The target is the cell division protein ZapA from Alphaproteobacteria: MTIVKINIDNKEFEIECRDGEEKLLLNAEKRIVSVIDNFPELRKLSESKKFLMVSLILAEEGIRKNKESIDFDNYLESINIELEKLENLIDAKK

The starting binder is a nanobody: QVQLQESGGGLVQPGGSLRLSCAASGTDEVLILLGWYRQAPGKERELVASISINGITVYAESVEGRFTISRDNVKNTLYLQMNSLKPEDTAMYYCRDFGRNSWGQGTQVTVSS

Computed backbone of the complex, before any changes:
């Protein structure tokens, strides 16, 4: 276990994380900071409300990302089906 | 493109009430996170309230207990019930779709005796 320091909106937090997961935590910090930087008016809210808004904004982004990922997987599956059909046609003519 | 149109603003006495509406058009997609902002003359635009598709609300401290945000997902419409209005609430009020970063053109609220 390792202690990582993160800084969000001029507030420092010490977070215990598994060895080797420090980069993931620092990447998560960067995402949270970027939301606050893109929505600077959130700084006028209380701490709990500010981070609730950050959470909702990130959650919406995650929902859209999952929808796009599902669409891409469906596209890849359709390509695989067509490739399998083509292989069968080639084999049948041999 | 999402298009947002506010209505319901006007002139009201201190202690009065107004209900703002924001109609969304130009998309079949569900709008996940919506909010009301306001901008008084010479000030920066500030968040008033927000509401998620599941009904999670956030209110600025200055309006909590006086304003109520709500939404109708069938009509694709956002509402702000404004009670116990104060002169400090005088501003142009804007509706926002956070996911597309879309804004309405605003509706004026003026609280004056």
């Amino acid at each position: 276990m390792t202690i990582v320091k993160i800084n969000i909106d001029n507030k420092e937090f010490e977070i215990e994380c598994r060895d080797g997961e420090e980069k993931l935590l620092l990447n998560a910090e960067k995402r949270i900071v970027s939301v606050i930087d893109n929505f600077p008016e959130l700084r006028k809210l209380s701490e709990s409300k500010k981070f609730l808004m950050v959470s909702l904004i990130l959650a919406e982004e995650g929902i859209r990302k999952n929808k796009e990922s599902i669409d891409f997987d469906n596209y890849l599956e359709s390509i695989n089906i067509e490739l399998e059909k083509l292989e069968n046609l080639i084999d049948a003519k041999k | 493109q999402v298009q947002l149109q506010e209505s319901g603003g006007g002139l009201v006495q201190p202690g009065g009430s107004l209900r703002l509406s924001c109609a969304a058009s130009g998309t079949d997609e569900v709008l996940i996170l919506l909010g009301w902002y306001r901008q008084a003359p010479g000030k920066e635009r500030e968040l008033v309230a927000s509401i998620s598709i599941n009904g999670i609300t956030v209110y600025a401290e200055s309006v909590e207990g006086r304003f109520t945000i709500s939404r109708d997902n069938v009509k694709n419409t956002l509402y702000l019930q404004m009670n116990s209005l104060k002169p400090e609430d005088t501003a142009m009020y804007y509706c926002r779709d956070f996911g597309r970063n879309s804004w309405g053109q605003g509706t004026q609220v003026t609280v004056s005796s």

The site is a mostly helical surface of ZapA, where hydrophobic F39, L45, L52, M53, L56, I57 and I63 lie among charged E41, K49, E60, R64 and K67. Numbering is sequential along each chain, with no antibody scheme. All structures and outcomes here are computed predictions, not measurements. Each mutant is compared with the template, the best design up to that point, and every substitution is in the binder.

## E29D

What does a shorter acid do in CDR1? E29D comes out level in the prediction. The salt bridge moves from the target's R64 to its K67, so one charge pair appears to stand in for another. The template is unchanged.

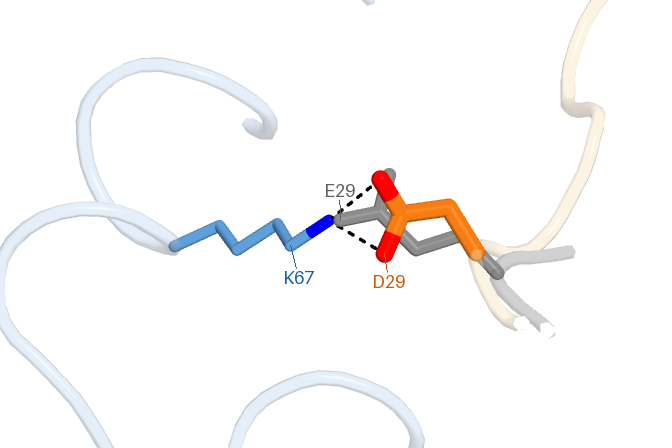
E29D beside target K67, with the old side chain gray, the new one orange and target residues blue. The close-ups each come from a single predicted structure, whose polar contacts are dashed; the text goes by what most predictions agree on, which may be fewer bonds.

## V58Y

How does an aromatic ring fare at CDR2 position 58? V58Y is strongly disfavored by the calculation. The valine nestles against the target's K49, L52 and M53, whereas the mutant has no reliable docking. Tyrosine is probably too large for this spot.

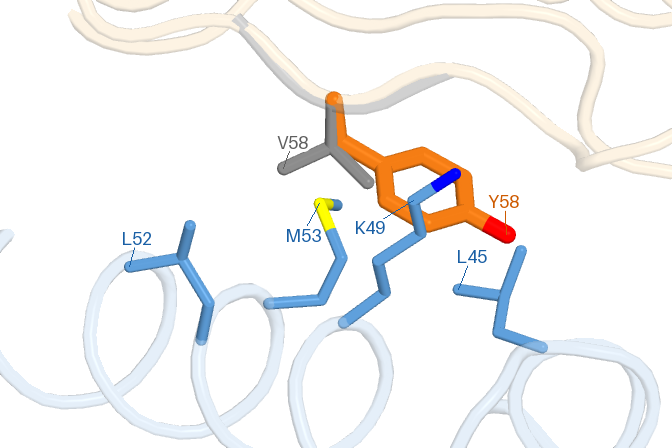
V58Y overlaid on the template's pose, with target L45, K49, L52 and M53.

## I56A

What follows from trimming the binder's I56 in CDR2? I56A falls far behind in the prediction. The isoleucine only grazes the target's L56, yet without it no dependable pose emerges. So light a contact does not explain so large a loss.

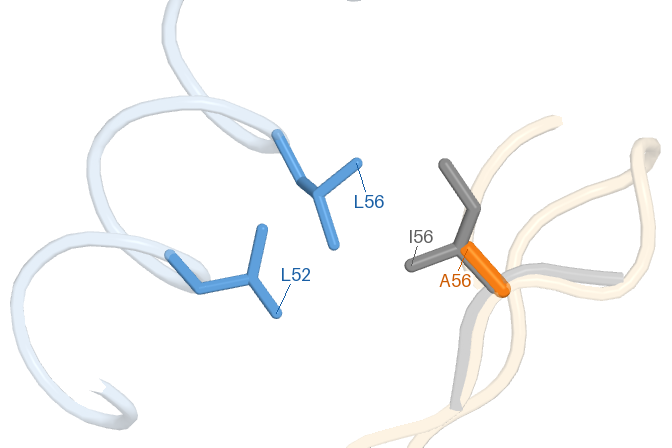
I56A overlaid on the template's pose, with target L52 and L56.

## L33M

What if one hydrophobic side chain replaces another in CDR1? The calculation heavily disfavors L33M. Leucine rests against the target's L56 and I57, while the methionine mutant cannot be placed with confidence. Hydrophobicity alone seems insufficient, and the branched shape may matter.

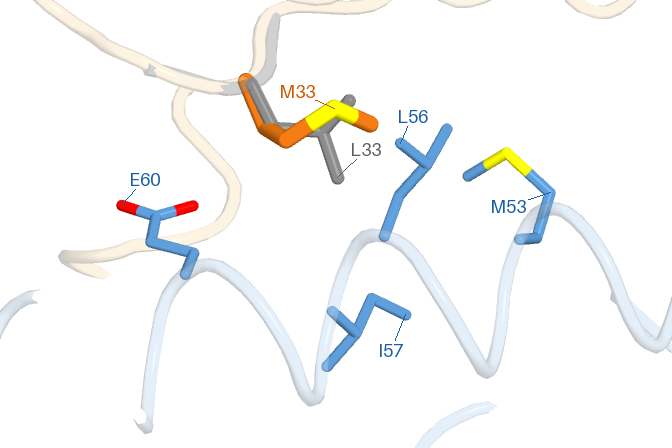
L33M overlaid on the template's pose, with target M53, L56, I57 and E60.

## Y59Q

What does glutamine do at CDR2 position 59? Y59Q ties with the template, which is retained. Both residues hydrogen-bond to the target's K49 through the backbone, which probably explains the tolerance. Elsewhere, binder G99 gains a backbone hydrogen bond to target R64, binder R100 moves away from that arginine, and binder L47 loses touch with target L45.

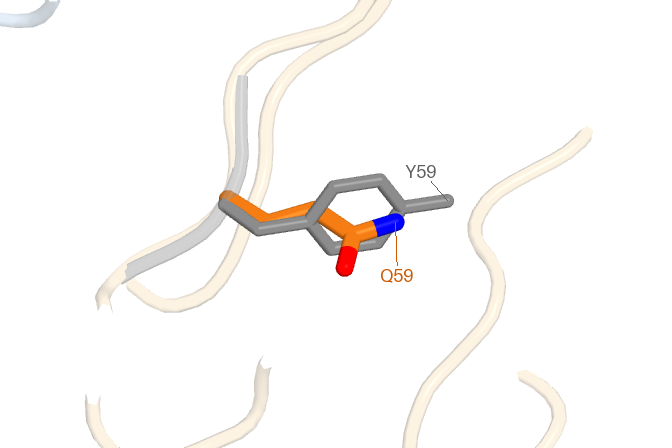
Y59Q, with no target residue near enough to draw.

## L33E

How is a charge received at position 33? L33E comes out far behind, with no trustworthy pose. Glutamate would put an acid where leucine meets the target's hydrophobic L56 and I57, near its acidic E60. Since methionine also fares badly, charge is unlikely to be the whole reason.

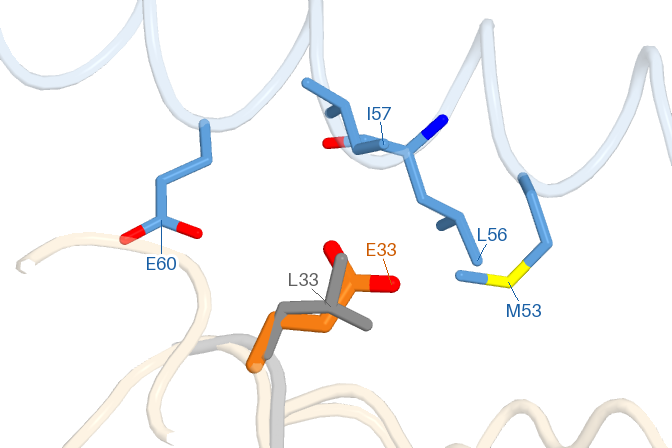
L33E overlaid on the template's pose, with target M53, L56, I57 and E60.

## F98Y

What does an added hydroxyl do in CDR3? F98Y is neither favored nor disfavored. Either ring lies against the target's F39, M53 and I57, suggesting that the ring is what counts. Binder R100 gains a salt bridge to target E60 without a net benefit, and the template keeps F98.

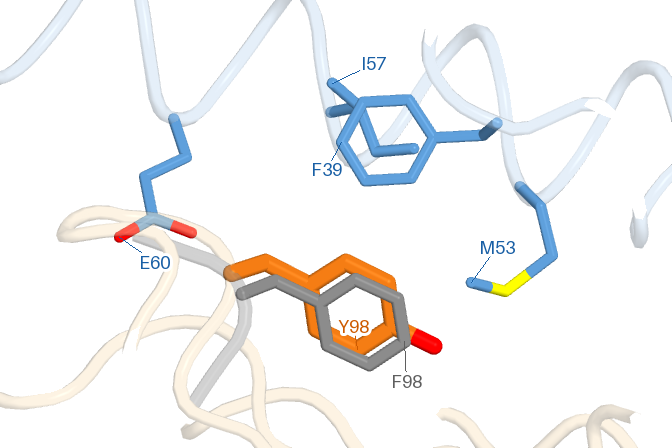
F98Y with target F39, M53, I57 and E60.

## S52G

What happens when CDR2 position 52 loses its side chain? S52G is disfavored by the calculation. Serine only brushes the target's L56, and the glycine mutant has no convincing pose. Glycine may loosen the loop or leave a gap, though the contacts do not settle this.

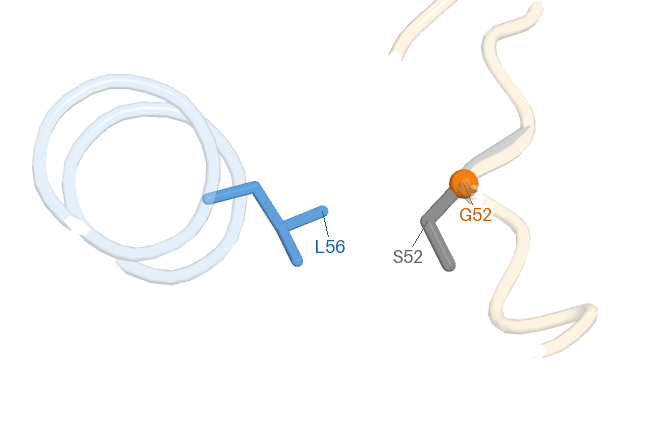
S52G overlaid on the template's pose, with target L56.

## I32R

How does a long, basic side chain fare in CDR1? I32R comes out ahead in the prediction and becomes the template. Arginine keeps isoleucine's contacts with the target's E60 and I63 and adds a salt bridge to E60. Binder D97 also no longer sits near that like charge, although binder L47 loses its contact with target L45. A better charge match around E60 plausibly accounts for the gain.

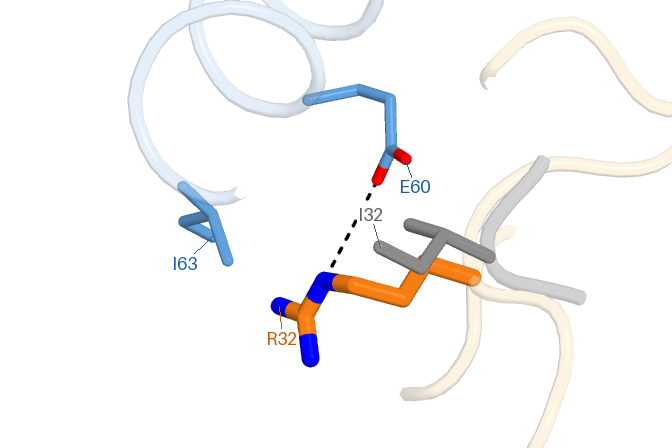
I32R with target E60 and I63.

## S52F

What does a large ring do at position 52? S52F is favored by the calculation and is carried forward alongside R32. Where serine hardly reached the target's L56, phenylalanine lies against both L56 and E60, and covering more of the helix is the likely benefit.

The neighbors rearrange as well. Binder L33 now reaches target E60, and binder R100 takes over the salt bridge to it as R32 loses that contact. Binder E29 gives up a salt bridge it had formed with target K67.

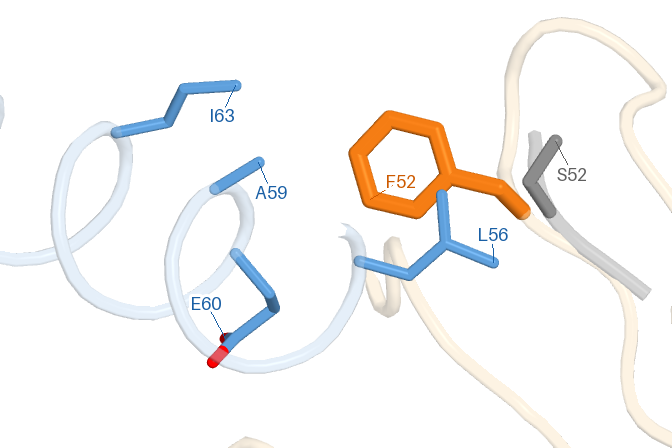
S52F with target L56, A59, E60 and I63.

## L33Y

And a ring at position 33? L33Y lands far behind in the prediction. In this template leucine fits against the target's L56, I57 and E60, and with tyrosine the docking becomes uncertain. Together with the methionine and glutamate mutants, this suggests a space closely matched to leucine.

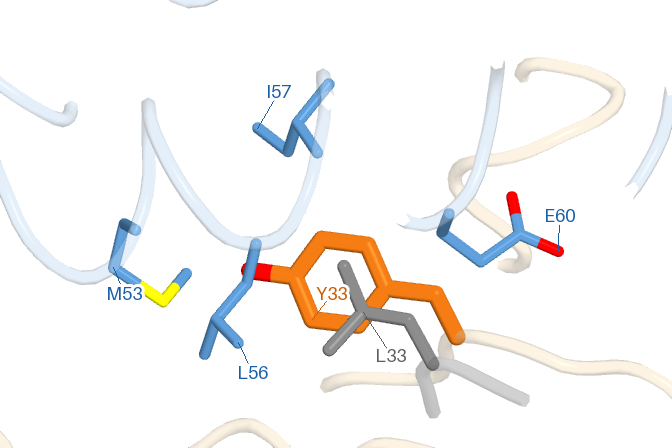
L33Y with target M53, L56, I57 and E60.

## G99T

What if the CDR3 glycine acquires a side chain? The calculation disfavors G99T. Glycine's backbone hydrogen bond to target R64 gives way to a hydrogen bond with E60 and contact with both residues. Binder R32 regains its salt bridge to E60 but now sits near the like-charged R64, while binder R100 leaves both. The salt bridge from binder E61 to target K49 also goes. These wider shifts may cost more than threonine's new contacts repay.

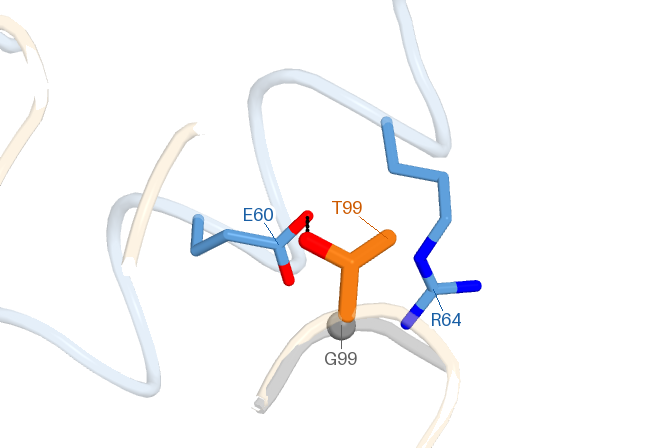
G99T with target E60 and R64.

## F52L

How does leucine compare with phenylalanine at position 52? F52L comes out behind. The ring covers the target's L56 and E60, whereas leucine just skims L56, much as serine did. The position appears to reward a broad side chain that reaches the helix.

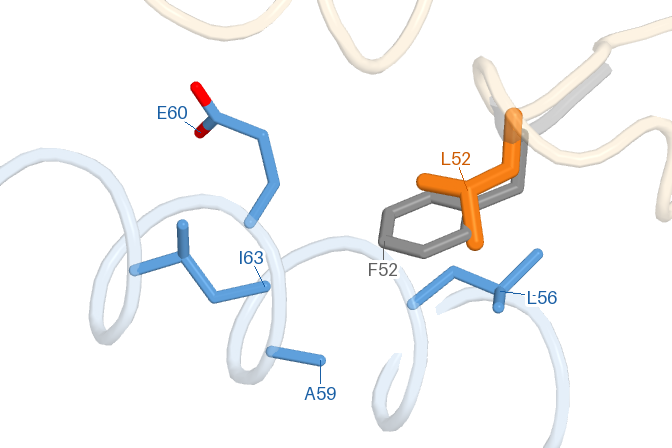
F52L with target L56, A59, E60 and I63.

## R32L

What does removing the charge at position 32 do now? R32L makes no appreciable difference to the prediction, so R32 stays. Arginine here contacts only the target's I63, while leucine meets both I63 and E60. Binder R100 loses its salt bridge to E60 but also escapes the like charge of target R64. With F52 present, a positive charge at position 32 seems dispensable.

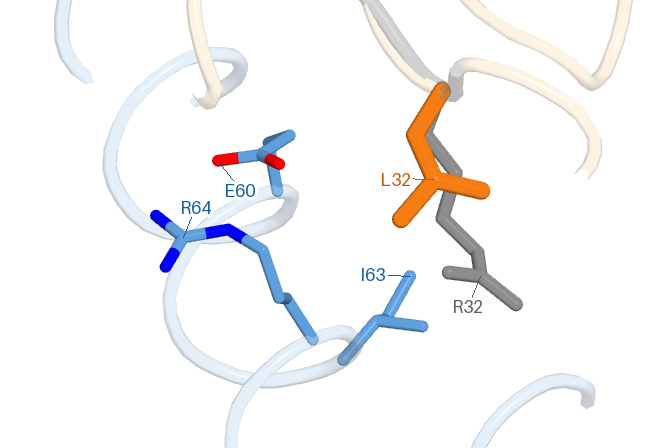
R32L with target E60, I63 and R64.

## Y59F

What does removing the hydroxyl at position 59 do? Y59F draws level with the template and is not adopted. The backbone hydrogen bond to the target's K49 persists, as it did with glutamine, again suggesting that the side chain matters little.

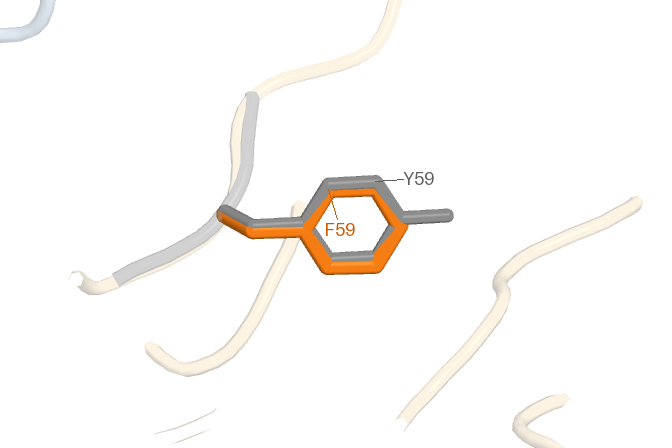
Y59F, with no target residue near enough to draw.

## T57Q

How does a longer polar residue fare at CDR2 position 57? The calculation is indifferent to T57Q, and the template stands. Threonine has only a glancing contact with the target's L52 and glutamine has no lasting one, so the position seems peripheral.

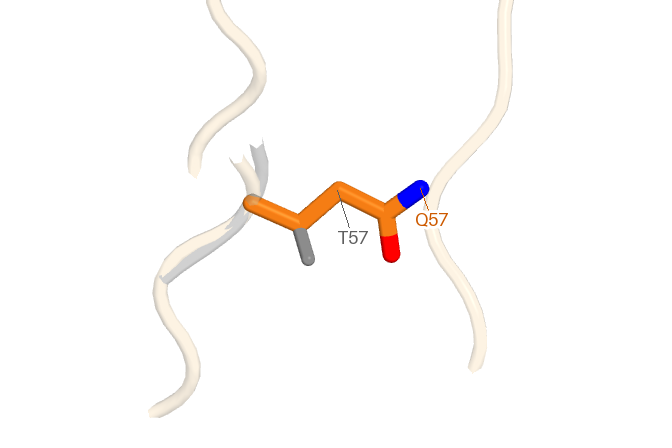
T57Q, with no target residue near enough to draw.

## E29D with R32 and F52

What does the shorter acid do in this template? E29D again leaves the prediction about where it was, and E29 stays. Glutamate now only brushes the target's K67, and aspartate makes no persistent contact, so there is probably little to lose.

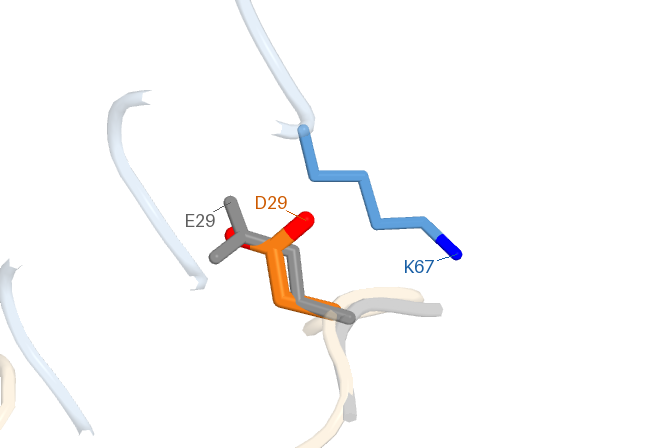
E29D with target K67.

## The resulting design

The best design overall is I32R/S52F: QVQLQESGGGLVQPGGSLRLSCAASGTDEVLRLLGWYRQAPGKERELVASIFINGITVYAESVEGRFTISRDNVKNTLYLQMNSLKPEDTAMYYCRDFGRNSWGQGTQVTVSS

It comes out far ahead of the starting nanobody in predicted binding, although its modelled interface is only moderately certain.

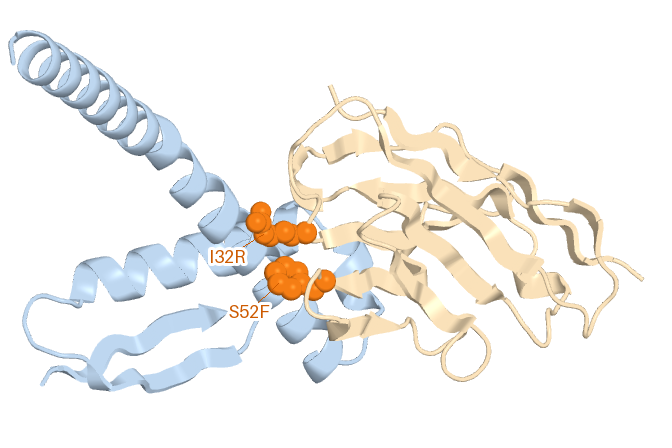
The whole complex, with the target pale blue, the binder pale orange and the I32R/S52F side chains as orange spheres.

## What this target wants

The predictions favor close-fitting hydrophobic side chains against the target's F39, L52, M53, L56 and I57. In the binder, that means leucine at 33, compact valine at 58, isoleucine at 56, phenylalanine at 52 and either phenylalanine or tyrosine at 98. Position 32, against target I63, takes arginine or, with F52 present, leucine.

Polar contacts surround this core. Binder Y37 and R96 engage target E41, binder E61 and E64 pair with target K49, and binder R100 pairs with target E60, though none of these binder residues is tested by substitution. Glycine is preferred to threonine at binder position 99, where its backbone bonds to target R64. Binder positions 29, 57 and 59 tolerate the substitutions tried.

The calculation argues against replacing binder L33, putting a bulky ring at 58, trimming 56 to alanine or using a smaller residue at 52. An extra salt bridge or hydrogen bond does not by itself ensure better predicted binding.